The starting design is a 92-residue helical minibinder that rests against its target, a RES domain-containing protein from Hyphomicrobiales, mainly through helices 4 and 5 and the loop before helix 4. All structures and effects on binding described here are computed, not measured.

Target sequence: MLLWRLSGVQHAKAFDGGYGLLFDGRWNTVGRPVTYCSTSPALCVLEKLVHIEDPTLMPALMMVRYDVPDDLGVETLGLNDLPADWRRQEVWTQQRGDQWHASLATPLLRVPSAIVPLDQSPDVNILINHAHKDAARVCVVSVEPFVLDPRLF

Starting design: QPPVDEAAVLRALEGSDDPEGARAFEALLDRSREELAAVFRRLGGSFGYSEKFDFDEVLEAAREKIGDPEERMRTLLRIARREFRRAKELRR

Structure prediction before any mutation:
Amino acid sequence: MLLWRLSGVQHAKAFDGGYGLLFDGRWNTVGRPVTYCSTSPALCVLEKLVHIEDPTLMPALMMVRYDVPDDLGVETLGLNDLPADWRRQEVWTQQRGDQWHASLATPLLRVPSAIVPLDQSPDVNILINHAHKDAARVCVVSVEPFVLDPRLF
Amino acid sequence: QPPVDEAAVLRALEGSDDPEGARAFEALLDRSREELAAVFRRLGGSFGYSEKFDFDEVLEAAREKIGDPEERMRTLLRIARREFRRAKELRR
């Protein structure tokens, strides 16, 4: 399957989970090498847009495409696995993601997007556990310049 | 260089308009990227640096595109406050 990541130019070629080593995310506390991807490039755009306060200050962006072997293990969290207000419970989602990361049960975790929180949606986020040996089987297919359409602002 | 007054930075991020907070935030922006990131991490955890938002990228863009130092500082503080508030809303 294909996964997508929208990144600033300086970090686009890195595939080491470096943000998770240095910083918390919704599904990780600091010290966990993890990469956040989306199943669709449109969701990548939406996930970036909620953080753009001033479009004149937007960095140059790269769309990263990953090829993921279909036999890689995936743990899936659906909406019914989450508290009803999970989007406002970052401590809970961080603890749940840390449990998955520490377990080494699967290289991938499939989670709902906080932006498109719909049951059975094809638009979901996938985390890659760089501490799992099978993370090395994920391949970078392309890293290409990506310009957001100015009508989005 | 004197140490960054992190308590004053925190007050500025929380929305205080006191000039000491604004000066402390501006002083922080002049530090190395590593030091800026470490202060932000101590003040907010998931604030300012993630796969979806990287304050270093915004800071670089502001330095290239906003020539007036006072306007640049106000803009960066406004953006930092927005992300700080969002991070607090995600925690209960």

Target residues are always labelled as such, and all others are the binder's. The loop lies across target Y19, F23 and Y36, and helix 4 gathers around target L57. Helix 5 runs past target H51 and E53 and ends beside target E90.

Trial 1 makes S50→M in the loop and E60→S in helix 4. S50 grazes target Y19, and E60 hydrogen-bonds to target Q10. Predicted affinity is lower. M50 reaches target H51, but the bond to target Q10 and several other polar contacts disappear, which may outweigh the new packing.

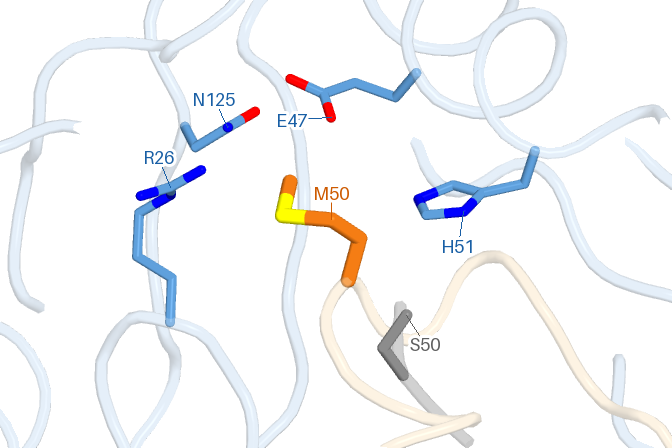
S50→M near target R26, E47, H51 and N125, with the old binder overlaid on the new pose, the old side chain gray, the new one orange and target residues blue. Dashes in these pictures mark polar contacts in a single prediction; a bond that most other predictions lack is treated as absent in the text.

Trial 2 pairs Y49→V with I66→M, at loop residues touching target F23 and L57 respectively. The design is predicted to bind more weakly. Both replacements keep those partners, so the contacts explain little, though valine may cover a phenyl ring less well than tyrosine does.

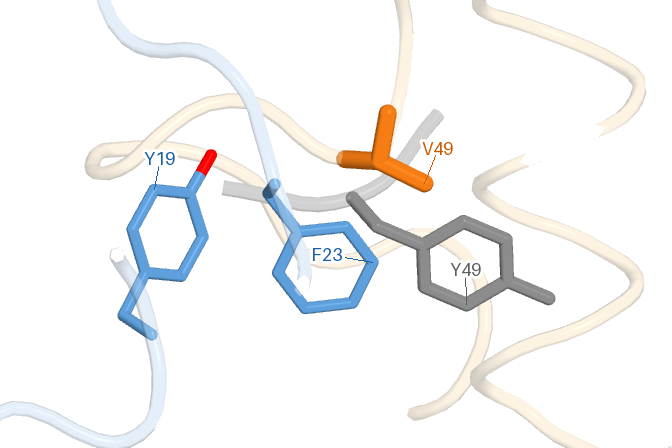
Y49→V beside target Y19 and F23.

Trial 3 makes L90→N near the end of helix 5, where leucine lies against target E90 and shares a backbone hydrogen bond with it. Predicted affinity is higher, and the edit is kept. N90 preserves those contacts and adds a backbone bond to target Q89, while R92 gains one to target R88. Asparagine probably helps the tail align with this target backbone.

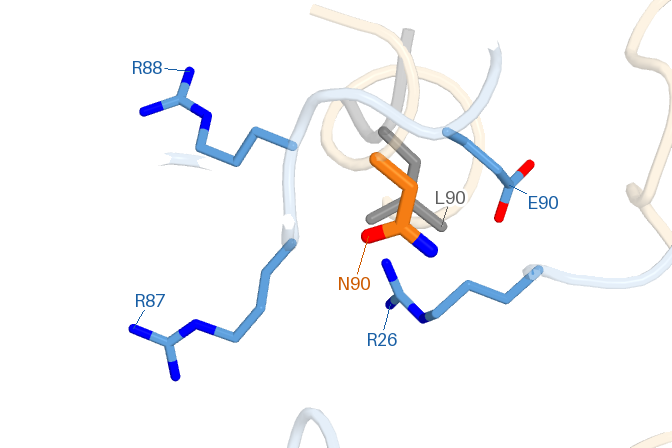
L90→N among target R26, R87, R88 and E90.

Trial 4 combines F53→L in the loop, E57→D in helix 4 and R86→D in helix 5. F53 and R86 touch target H51, R86 also bonds to the backbone of target V50, and E57 meets target P59. Computed binding goes down sharply. L53 gains packing and D57 bonds to target Q10, but D86 leaves the interface and E83 loses its bond to target H51. A loosened helix 5 is one possible cause.

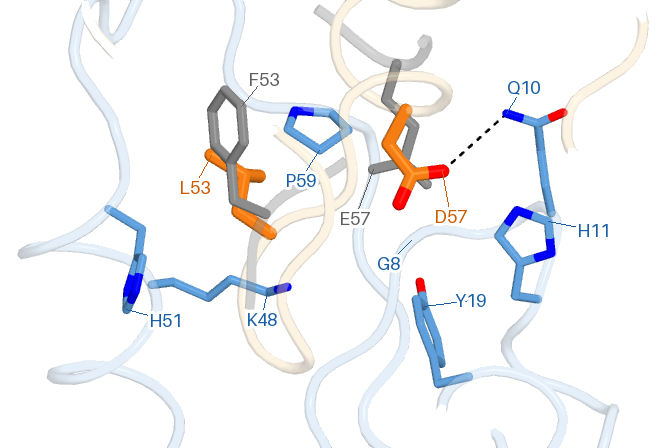
E57→D and F53→L with target Q10, H51, P59 and their neighbors.

Trial 5 makes E51→Y and V58→M. In the loop, E51 forms a salt bridge with target R5 and touches target Y19 and Y36, while V58 in helix 4 meets target L57. The result is a much poorer predicted binder. Y51 sits against target F23 instead, M58 adds target I52, and K52 loses target E47 and K48. The added bulk may displace the loop.

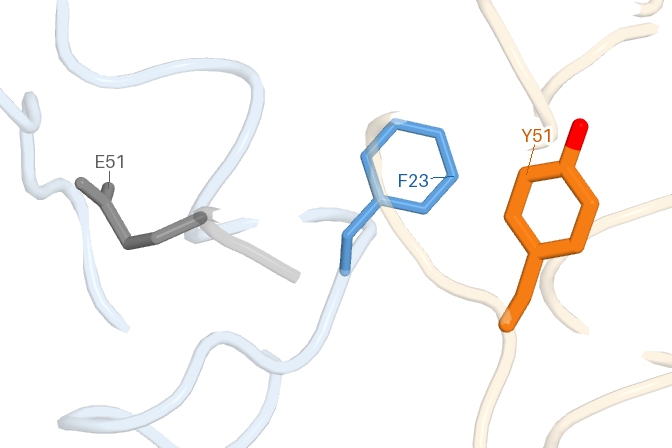
E51→Y beside target F23, with the old binder overlaid on the new pose.

Trial 6 tries A12→L and R91→L. A12 lies in helix 1, off the interface, whereas R91 in helix 5 pairs with target E90 and hydrogen-bonds to target Q94. The edits are expected to reduce affinity greatly. L12 makes no lasting contact and L91 only brushes target arginines, which points toward the loss of R91's polar interactions.

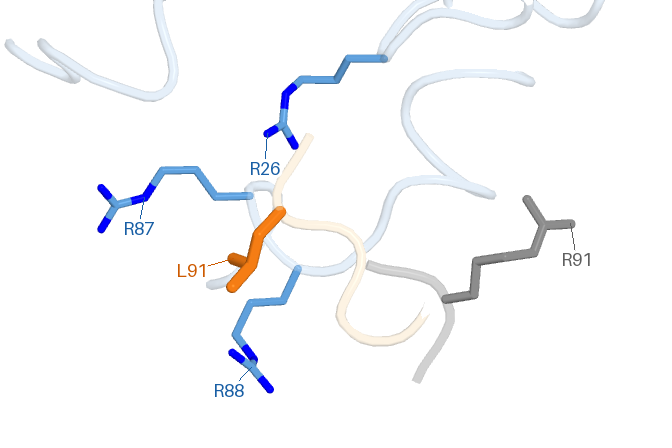
R91→L near target R26, R87 and R88, with the old binder overlaid on the new pose.

Trial 7 makes R91→Q and R92→Q. R91 engages target E90 and Q94, and the terminal R92 shares a backbone bond with target R88 despite their like charges. Predicted affinity is far lower. Q92 keeps the backbone bond, but Q91 hardly reaches the target. Any relief from repulsion seems too small to repay the lost salt bridge.

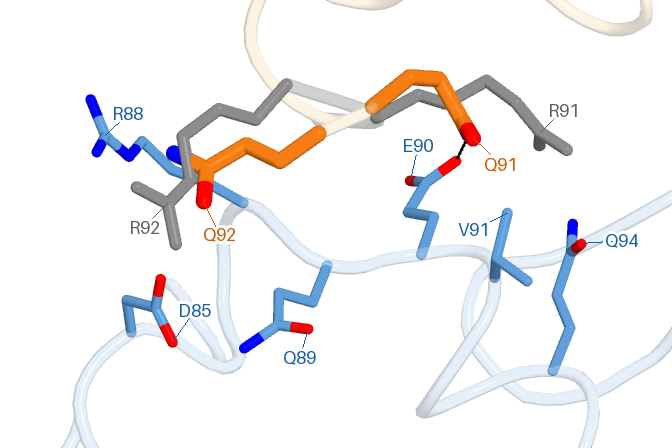
R91→Q and R92→Q near target residues including R88, E90 and Q94.

Trial 8 brings together D54→A in the loop with E57→D and K65→I in helix 4. D54 hydrogen-bonds to target Y19, E57 touches target P59, and K65 bonds to the backbone of target T56. The design is predicted to bind much more weakly. D57 stays on target P59, but the nonpolar A54 and I65 cannot supply those hydrogen bonds, a plausible cost.

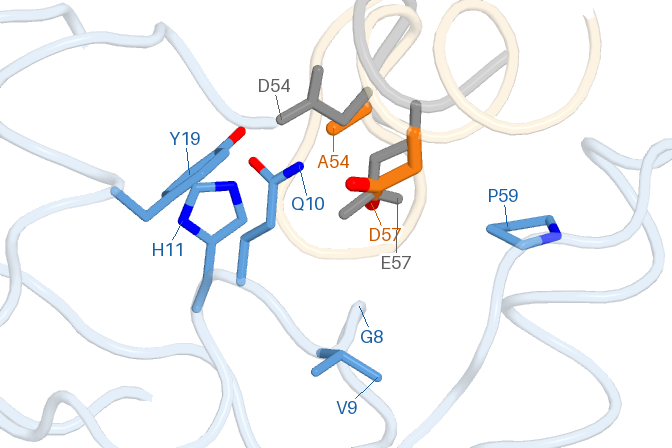
D54→A and E57→D near target residues including Q10, Y19 and P59.

Trial 9 makes G48→P at a loop position with no lasting target contact. Computed binding is essentially unchanged, and the edit is not kept. Proline also stays clear of the target, and its rigidity appears tolerated even though S46 loses contacts.

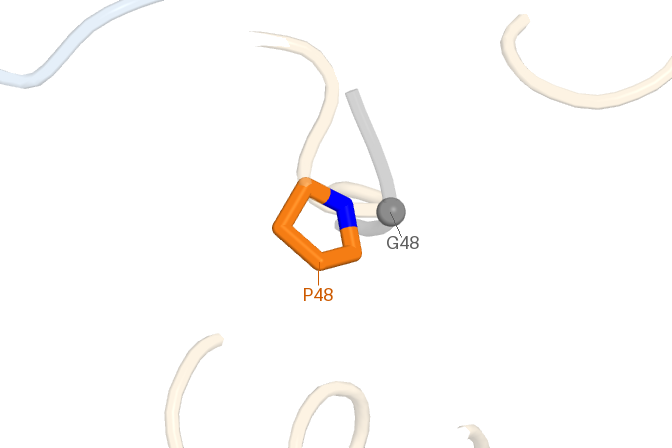
G48→P, with no target residue near enough to draw.

Trial 10 makes E51→P, K52→Y and A61→E. E51 contacts target R5, Y19 and Y36. Its neighbor K52 touches target E47 and H51 and has a backbone bond to target K48, and A61 in helix 4 meets target L57. This is a better predicted binder and becomes the best design so far. P51 nestles against target G25 and Y36, Y52 adds target Y36 to the lysine's contacts, and E61 extends across target L57, M58 and P59. Broader packing probably helps, though no edit can be credited alone. The salt bridge to target R5 is dispensable in this combination.

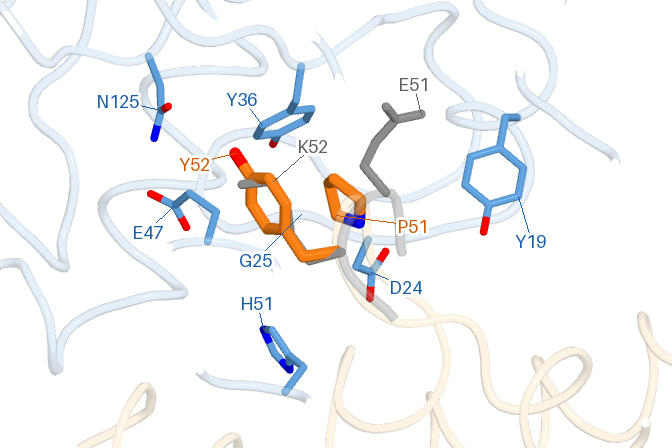
E51→P and K52→Y among target residues including G25, Y36, E47 and H51.

Trial 11 pairs L36→R with R82→Y. L36 in helix 3 is off the interface, while R82 in helix 5 bonds to the backbone of target V50 and touches target E53. Computed binding goes up, and both edits carry forward. Y82 keeps these contacts and adds target H51, and R78 gains a salt bridge with target D54. A ring that both packs and donates a hydrogen bond plausibly suits this spot, though R36, still out of contact, could act indirectly.

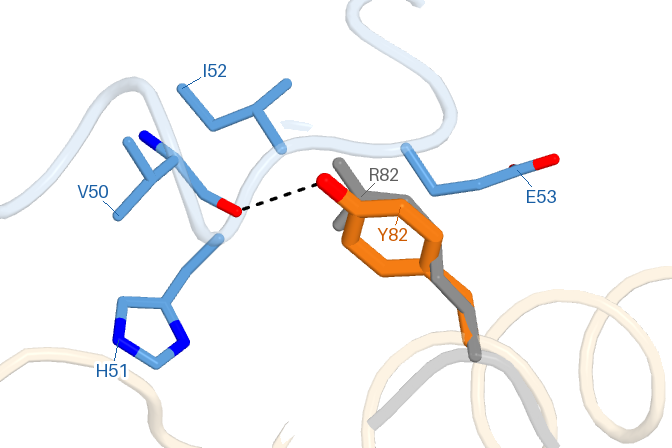
R82→Y beside target V50, H51, I52 and E53.

Trial 12 edits the tail with E89→D, N90→V and R92→G. E89 skims target R88, N90 has backbone bonds with target Q89 and E90, and R92 has one with target R88. Predicted affinity is about the same, so the best design so far stands. These backbone bonds all survive, suggesting that they need neither asparagine nor arginine specifically.

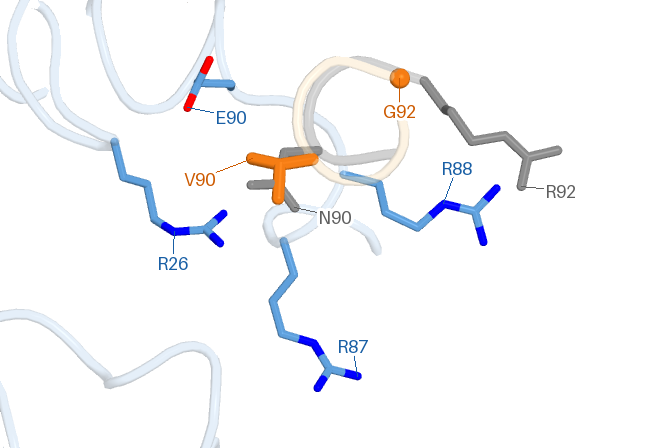
N90→V and R92→G near target R26, R87, R88 and E90.

Trial 13 makes G45→K and N90→E. G45, in the loop, lightly touches target D24, and N90 lies along target Q89 and E90. The pair is expected to reduce affinity. K45 reaches target V91 and Q94. The binder's new glutamate pairs with target R26, but it loses the bond to target Q89 and sits near target E90, where repulsion may outweigh the gains.

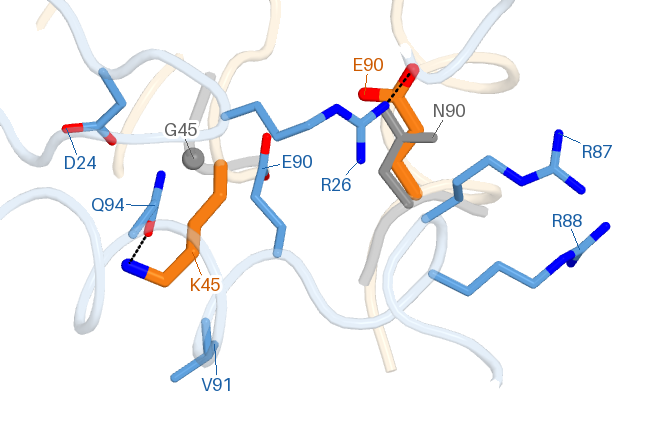
G45→K and N90→E near target residues including R26, E90, V91 and Q94.

Trial 14 combines Y82→T, E83→Q and R92→E. Y82 spans target V50, H51 and E53, E83 touches and hydrogen-bonds to target H51, and R92 adjoins target R88. Computed binding goes down. T82 contacts only target E53, Q83 bonds to the backbone of target H51, and E92 keeps its backbone bond. Thinner packing around target H51 and the loss of R78's salt bridge with target E53 are likely contributors.

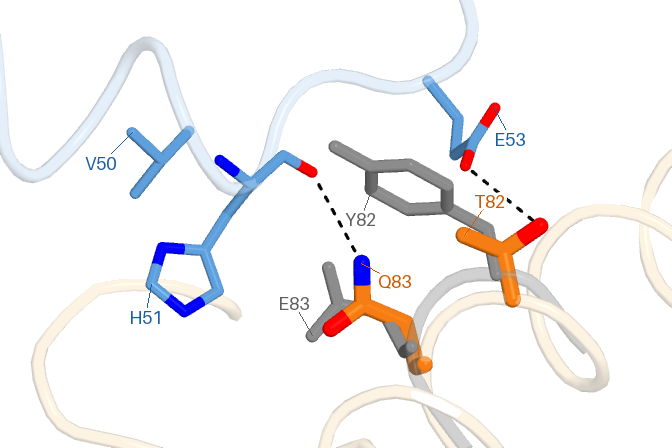
Y82→T and E83→Q beside target V50, H51 and E53.

Trial 15 tries R33→G in helix 3 and A62→L in helix 4. R33 grazes target H11 and F23, and A62 rests on target L57. Predicted affinity is much lower. G33 makes no lasting contact, and L62 stays on target L57 while V58 and E61 lose it. Leucine may crowd this cluster, or glycine may destabilize its helix.

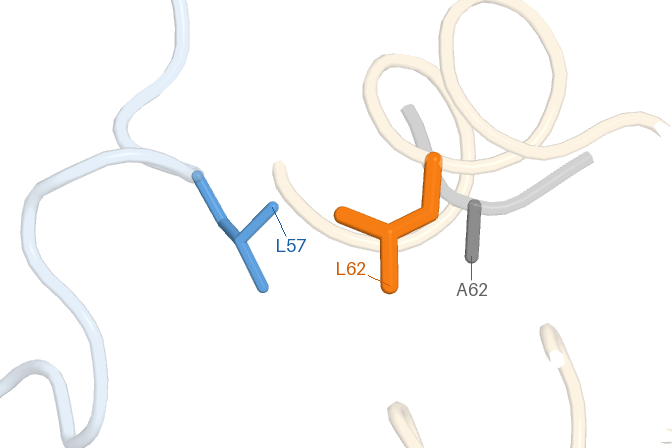
A62→L beside target L57.

Trial 16 makes Y52→L, D54→L and R91→K. Y52 engages target E47, K48 and H51, D54 now only skims target H11 and Y19, and R91 pairs with target E90. The design is a far poorer predicted binder. The binder shifts on the target: L52 loses contact, L54 meets target H51, and K91 forms no salt bridge despite its charge. Disturbing the loop and the tail together may explain the shift.

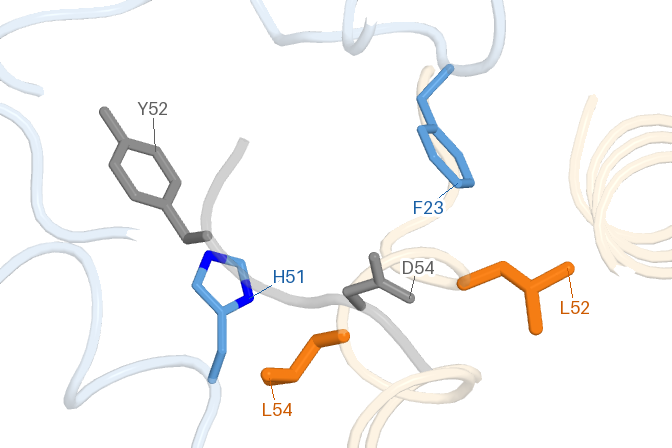
Y52→L and D54→L near target F23 and H51, with the old binder overlaid on the new pose.

The best design overall comes from trial 11 and is predicted to bind far more tightly than the start, with a confidently modelled interface. It carries L36→R, E51→P, K52→Y, A61→E, R82→Y and L90→N.

Final design: QPPVDEAAVLRALEGSDDPEGARAFEALLDRSREERAAVFRRLGGSFGYSPYFDFDEVLEEAREKIGDPEERMRTLLRIARYEFRRAKENRR

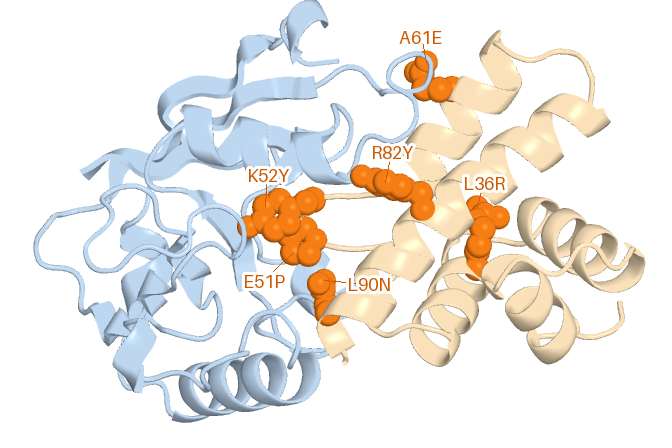
The final complex, with the target pale blue, the binder pale orange and the side chains that differ from the start as orange spheres.

The predictions favor a binder that surrounds target H51 with aromatic side chains at 52, 53 and 82, supported by a hydrogen bond from E83. They favor a compact proline at 51 against target G25 and Y36, and arginine at 78 facing acidic target E53 and D54. Around target L57 they favor modest hydrophobic residues at 58, 62 and 66, flanked by the longer E61 and K65. The tail does best with backbone pairing along target R88 to E90 and with arginine at 91, while 92 is more permissive.

Most edits come in groups, so warnings about single positions are tentative. The predictions argue against extra bulk at 51, 58 or 62, smaller replacements for the interface aromatics, shortening E57, nonpolar residues at 54 or 65, acids at 86 or 90, and replacing R91, even with lysine.